The target is a Zn-dependent hydrolase of the beta-lactamase fold-like protein family, from Candidatus Shapirobacteria.

Target sequence: MEIKCIGKNSFSLVGKNESVLINPTDEQLKKYQGKSRIIIFSREDFLKKGINDSRVVIMGPGEYEVGGIEIKGYNSGDNSTIYSILVEGVEIGYLGDIQLALSDKRIDRISGLDVLLAPVEGKELGDGKIVQAWAKKWGANYLIPFGYEKGDGKLEKFLDQLDQESLKPVDGLKINADSLPDGMEVVVLAC

Starting minibinder sequence: RWFDFPGGVRARPRDDSEDEPLTEEEKEAAEEAMEAVLAAAKDKTVQETLALFVKLQNEYFVKGR

The predicted pose of the binder on its target:
Amino acid sequence: MEIKCIGKNSFSLVGKNESVLINPTDEQLKKYQGKSRIIIFSREDFLKKGINDSRVVIMGPGEYEVGGIEIKGYNSGDNSTIYSILVEGVEIGYLGDIQLALSDKRIDRISGLDVLLAPVEGKELGDGKIVQAWAKKWGANYLIPFGYEKGDGKLEKFLDQLDQESLKPVDGLKINADSLPDGMEVVVLAC
Amino acid sequence: RWFDFPGGVRARPRDDSEDEPLTEEEKEAAEEAMEAVLAAAKDKTVQETLALFVKLQNEYFVKGR
């Protein structure tokens, strides 16, 4: 499977038979028409109207299965949802805009991740070390920051908080569940 | 248990409560409400049906603040 950043808070998860868009804009919904039928929104105010009836739109807590892709939504407060998405044996977490600090009980409900998609800032995050701790607890092999713009300094601050050197963006991350790296590495995706 | 929705979607509620787990009485009430949602969804799109499911999920299975 492959993960692509398509916007500030937006991703494409590309599987063999199914693909998922996370938090797409109207432009991205149009661009990916016929390519991705599964749409996920992490916040109610990101939800788009007029999406074609042939598309499956997920916004909220619960467990979902569509075309062999398994999606778990966890309430994160203030009409926001965290997702764990299983694509071809790869478990991908999307934290979204965390509006409330996650309790230990909530964190313990997430059984494990291979990839964590995490915002570089958030109202209740404090700093990137909290995100790093969650990624380690969940056993994530990849940490992928999002929620920044070119030249705003937010990615650089996040990486500095992790004691991470500057990283060159890559166009996409190809992942095979049978060949995950040992430990955790930070990957910056070009948007 | 999994419920079959239009559009080749399966879904099931999660107990996403922060403070207390659901009682057996509360779980039974939620399952009855779920069956009612599915019955009402016969003439709805997959998107409309999933919106009802999320509303039910928030009323019966998520007791957080």

All structures and binding outcomes described here are computed predictions, not measurements.

The first variant changes binder arginine 14 to leucine, aspartate 15 to asparagine, glutamine 47 to serine and leucine 50 to phenylalanine. It ranks about level with the starting design, which remains the reference. The binder's loop gives up a salt bridge from position 14 to target Glu63 and a backbone hydrogen bond from position 15 to target Arg109. In the second helix, Ser47 loses the glutamine's hydrogen bonds, while Phe50 still rests on target Tyr64. These losses may be cheap, or offset by a new contact between binder Val46 and target Val56.

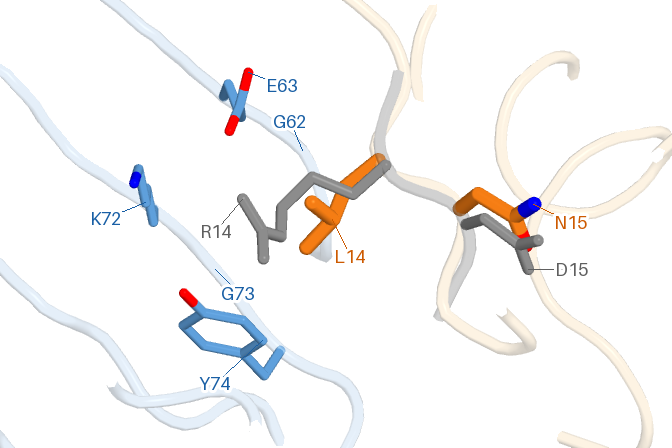
Arginine 14 to leucine and aspartate 15 to asparagine near target Glu63 and Tyr74, with old side chains gray, new ones orange and target residues blue. In every panel, a dashed line is a polar contact in that particular model; the discussion ignores those that don't recur across predictions.

Changing glutamine 47 to asparagine alone ranks better, and this variant becomes the reference. The glutamine donates hydrogen bonds toward the target backbone around Ile51, Asn52 and Arg55. The asparagine bonds to target Asp53 and the backbone of Arg55 and Val57, still lying against Val57, and binder Thr45 gains a bond to Asp53. The shorter amide seems better matched to this stretch of backbone.

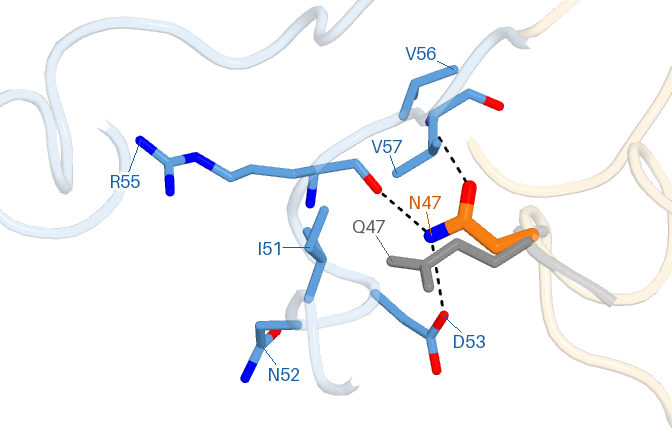
Glutamine 47 to asparagine, with target Asp53, Arg55 and Val57.

A variant combining asparagine 47 to leucine, leucine 50 to glutamate, phenylalanine 53 to tyrosine and glutamine 57 to arginine ranks far worse. Leu47 touches target Ile51 and Val57 but cannot replace the amide's hydrogen bonds. Binder positions 50 and 53 both leave target Tyr64, although Arg57 bonds to it. Losing polar anchoring and nonpolar packing together probably costs the second helix its hold.

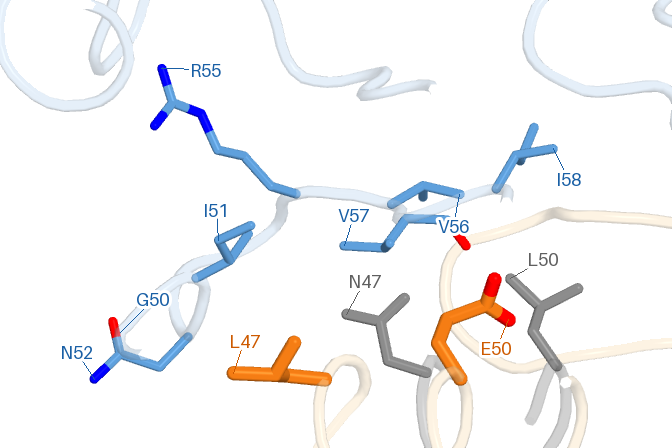
Asparagine 47 to leucine and leucine 50 to glutamate, with target Ile51, Arg55 and Val57.

Valine 37 to glutamate, in the binder's first helix, ranks better and is carried forward. Neither residue has a steady contact with the target. Elsewhere, binder Gln57 gains a hydrogen bond to the backbone of target Pro61, and binder Phe53 leaves target Gly62. These shifts do not clearly explain the gain.

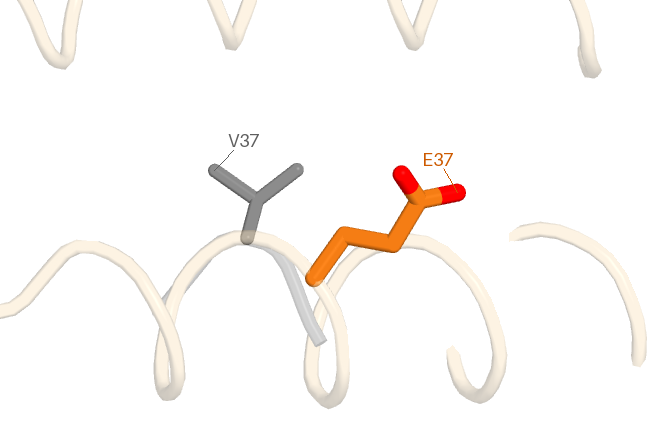
Valine 37 to glutamate, with no target residue near enough to show.

With valine 9 to serine, arginine 10 to glycine, arginine 12 to histidine and glutamine 57 to isoleucine, the design ranks far worse. It can no longer be placed reliably on the target. In the reference, binder Val9 lies against target Val56 and Val66, and binder Gln57 meets target Pro61. Binder Arg10 and Arg12 pair with target Glu65 and Glu63 through backbone hydrogen bonds and salt bridges. Removing those charges and putting a flexible glycine in the strand plausibly undoes the pairing.

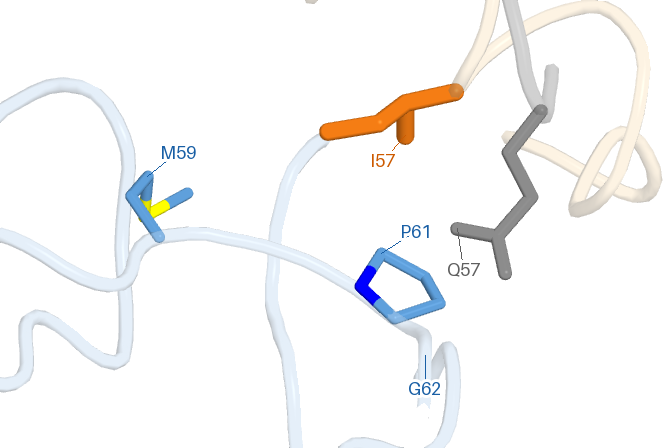
Glutamine 57 to isoleucine, laid onto the reference pose beside target Met59, Pro61 and Gly62.

The next variant carries glycine 8 to arginine, arginine 14 to tyrosine, leucine 50 to glutamate and phenylalanine 53 to glutamate. It ranks far worse, and its position is too uncertain for new contacts to be read. Binder Leu50 and Phe53 cover target Tyr64 in the reference, and carboxylates are likely poor substitutes against that ring, though the loop mutations may contribute.

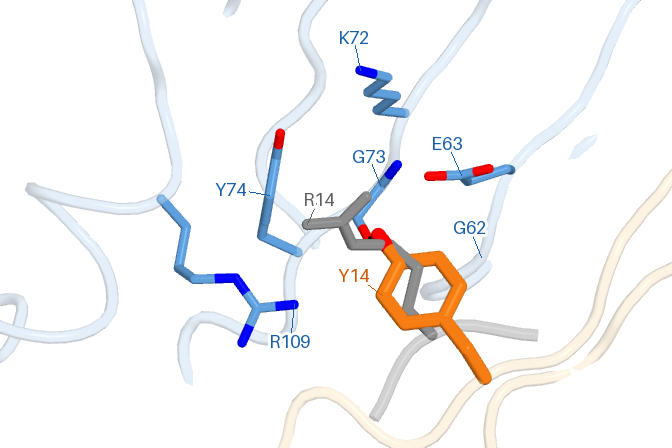
Arginine 14 to tyrosine, with target Glu63, Tyr74 and Arg109.

Glycine 7 to aspartate leaves the ranking essentially unchanged and is not kept. This binder loop residue hydrogen-bonds to target Arg37 through its backbone in both designs, and the added carboxylate forms no steady salt bridge.

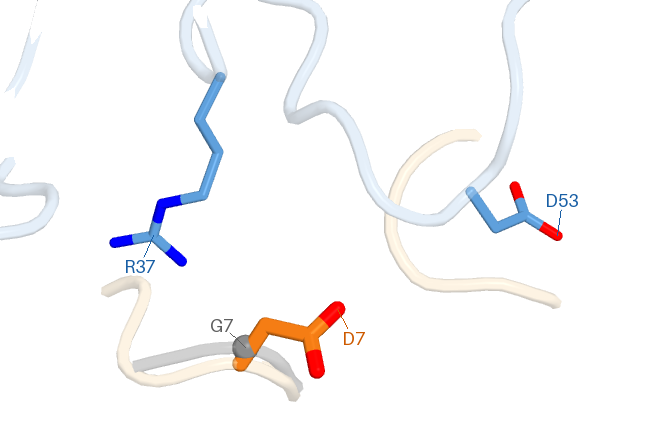
Glycine 7 to aspartate, with target Arg37 and Asp53.

Mutating phenylalanine 53 to valine makes the design rank far worse. The binder's phenylalanine lies against target Tyr64, whereas valine makes no lasting contact, and binder Asp16 also loses a salt bridge to target Arg106. This single mutation suggests that being hydrophobic is insufficient here: the side chain probably needs the ring's reach, and branched valine also suits a helix less well.

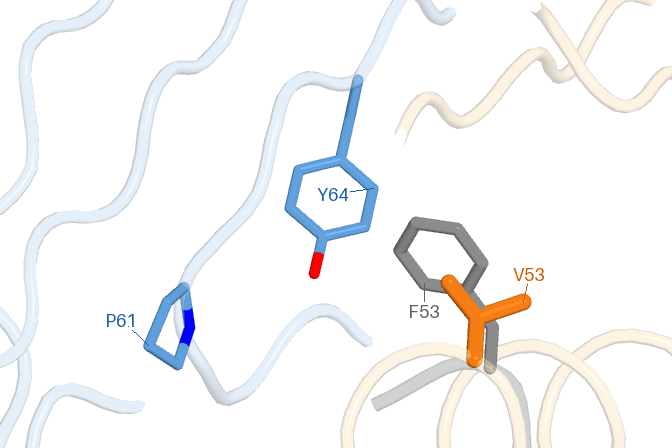
Phenylalanine 53 to valine, with target Pro61 and Tyr64.

Together, tryptophan 2 to histidine, arginine 14 to asparagine, glutamine 57 to histidine and arginine 65 to glutamine rank worse. Binder His2 loses the tryptophan's broad contact with target Glu63, Tyr64 and Glu65. Asn14 trades the Glu63 salt bridge for a bond to the backbone of target Gly73, and His57 touches target Pro61 without the former hydrogen bond. Binder position 65 only grazes target Asn75 either way. The missing indole is a plausible cause, but its effect is not isolated.

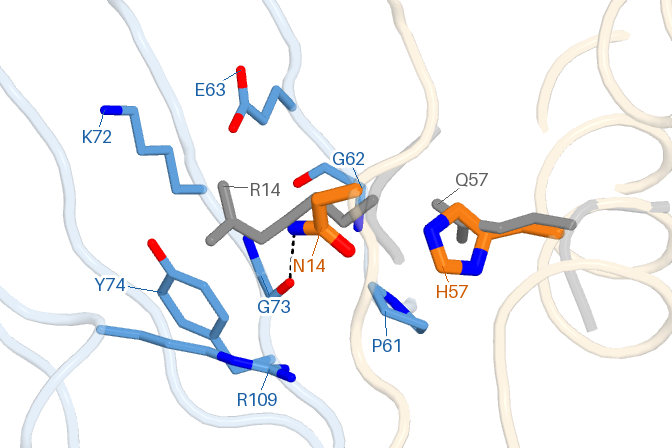
Arginine 14 to asparagine and glutamine 57 to histidine, with target Pro61, Glu63 and Gly73.

Valine 62 to glycine ranks about the same, so the reference stands. This binder loop position has no steady target contact with either residue, which may be why its side chain is dispensable.

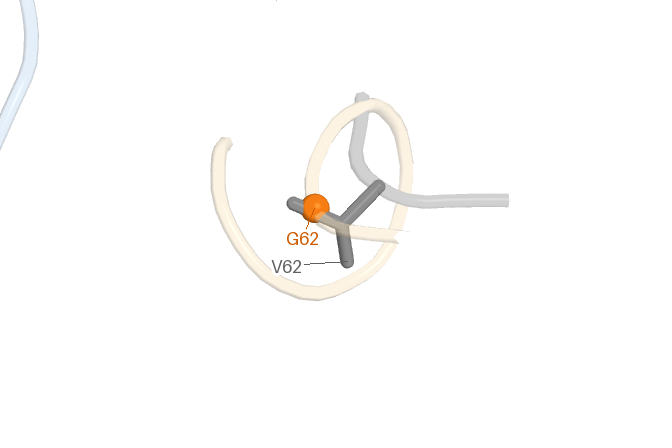
Valine 62 to glycine, with no target residue close enough to draw.

When alanine 11 is changed to leucine, the variant ranks worse. Both side chains reach from the binder's strand to target Tyr64. Binder Phe53 regains target Gly62, but the salt bridge from binder Asp16 to target Arg106 and the hydrogen bond from binder Thr45 to target Asp53 disappear. Extra bulk at the center may shift the binder enough to loosen its edges.

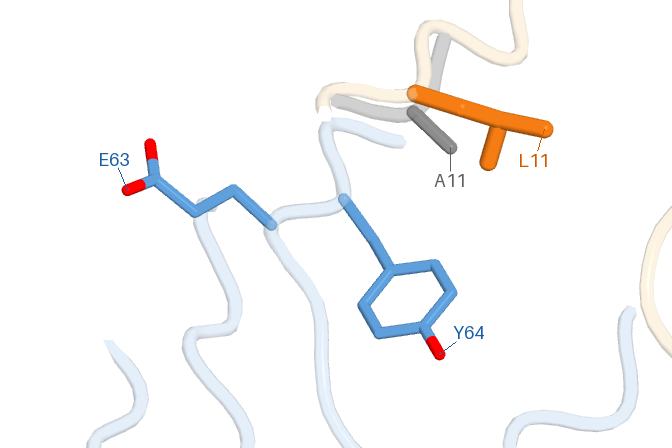
Alanine 11 to leucine, with target Glu63 and Tyr64.

Another variant joins aspartate 15 to proline, aspartate 19 to glutamate, asparagine 47 to aspartate and leucine 50 to asparagine. It ranks far worse. Pro15 keeps the backbone bond to target Arg109, and Glu19 gains a bond to target Asn75. Asp47 moves to the backbone of target Asp53 and Ser54, while Asn50 leaves target Tyr64 for Arg55 and Val57, the former partners of position 47. The helix appears to slip, and its new hydrogen bonds do not seem to compensate.

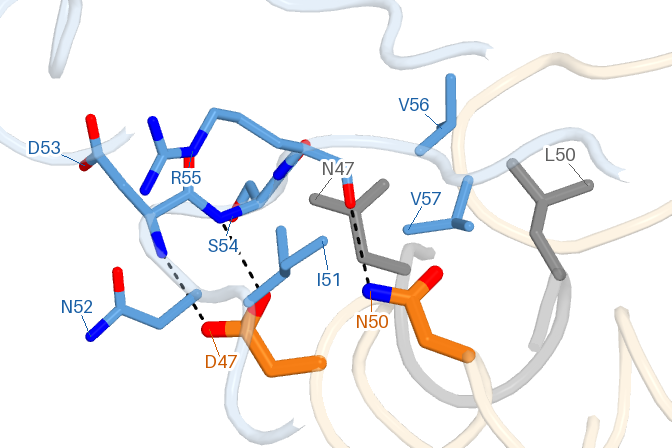
Asparagine 47 to aspartate and leucine 50 to asparagine near target Asp53 through Val57, with the old binder laid onto the new pose.

Glycine 8 to phenylalanine makes no appreciable difference to the ranking and is set aside. The binder's glycine only brushes target Glu65 through Gly67, while phenylalanine makes a backbone hydrogen bond with Gly67. Any benefit may be offset as binder Arg14 approaches the similarly charged target Arg109.

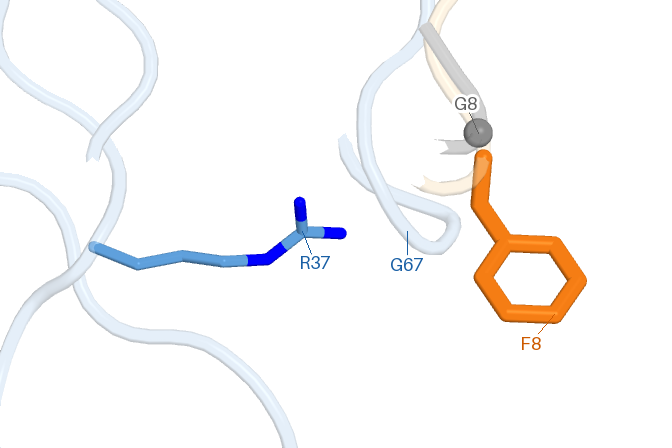
Glycine 8 to phenylalanine, with target Arg37 and Gly67.

The combination of glutamate 32 to alanine, alanine 39 to glutamate, threonine 49 to glutamine and valine 54 to alanine ranks better and becomes the reference. Of these helical binder positions, only 54 meets the target, exchanging contact with Gly60 for a light touch on Met59. Binder Leu50 leaves target Tyr64, and binder Gln57 loses its bond to target Pro61. The contacts do not explain the improvement, but replacing threonine and valine with better helix formers may stabilize the binder.

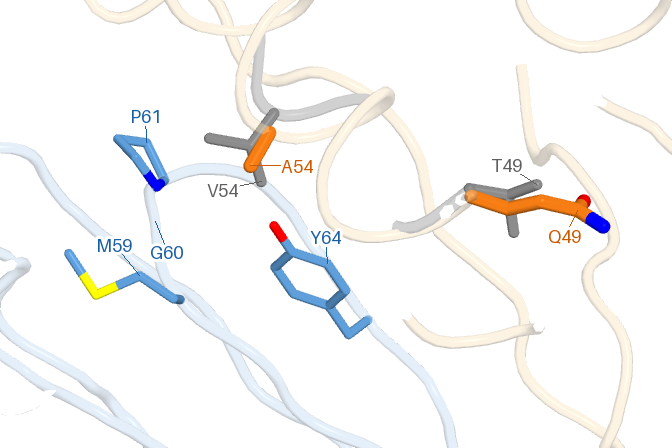
Valine 54 to alanine and threonine 49 to glutamine, with target Met59, Gly60 and Tyr64.

On this reference, glycine 7 to aspartate ranks about equally and is not adopted. Its backbone bond to target Arg37 persists. Distant contacts rearrange with no evident net benefit: binder Asp19, for example, gains a salt bridge to target Lys105, while binder Asp15 loses its bond to target Arg109.

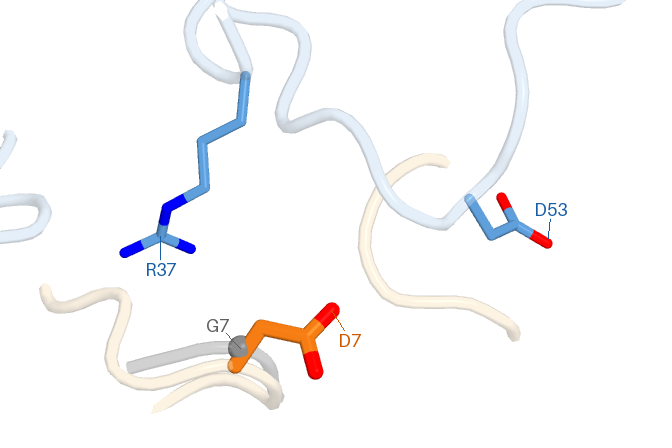
Glycine 7 to aspartate, beside target Arg37 and Asp53.

The best design carries glutamine 47 to asparagine, valine 37 to glutamate, glutamate 32 to alanine, alanine 39 to glutamate, threonine 49 to glutamine and valine 54 to alanine. It ranks far better than the start, and its interface is predicted with confidence.

Final sequence: RWFDFPGGVRARPRDDSEDEPLTEEEKEAAEAAMEAELEAAKDKTVNEQLALFAKLQNEYFVKGR

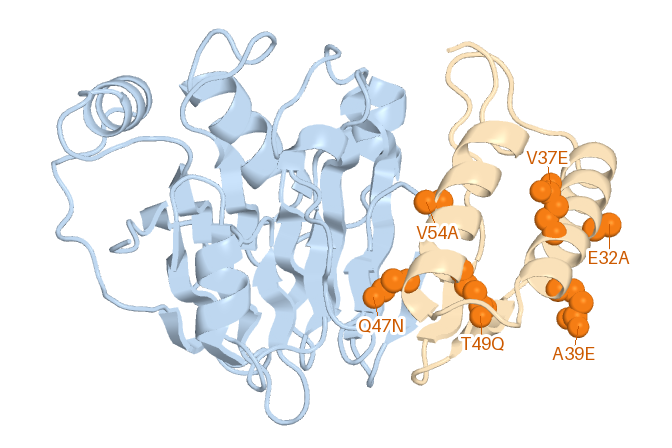
The final complex, with the target pale blue, the binder pale orange and mutated side chains as orange spheres.

The predictions favor a binder that pairs a strand with target Glu63 through Glu65 and surrounds target Tyr64 with well-fitted nonpolar groups. Single mutations give the clearest guidance on the binder: phenylalanine over valine at 53, small alanine over leucine at 11, and a short amide at 47 facing the backbone of target Arg55 and Val57. Combined mutations suggest keeping binder Trp2 and Val9 for packing and Arg10 and Arg12 for the target's glutamates. Acidic binder Asp16 and Glu18 complement target Arg109 and Arg106, though neither is tested directly.

The predictions disfavor variants that strip the strand's side chains or put charged or polar residues at binder position 50, although both appear only alongside other mutations. Changes at binder loop positions 7, 8 and 62 offer little, whereas helical positions away from the target can improve predicted binding.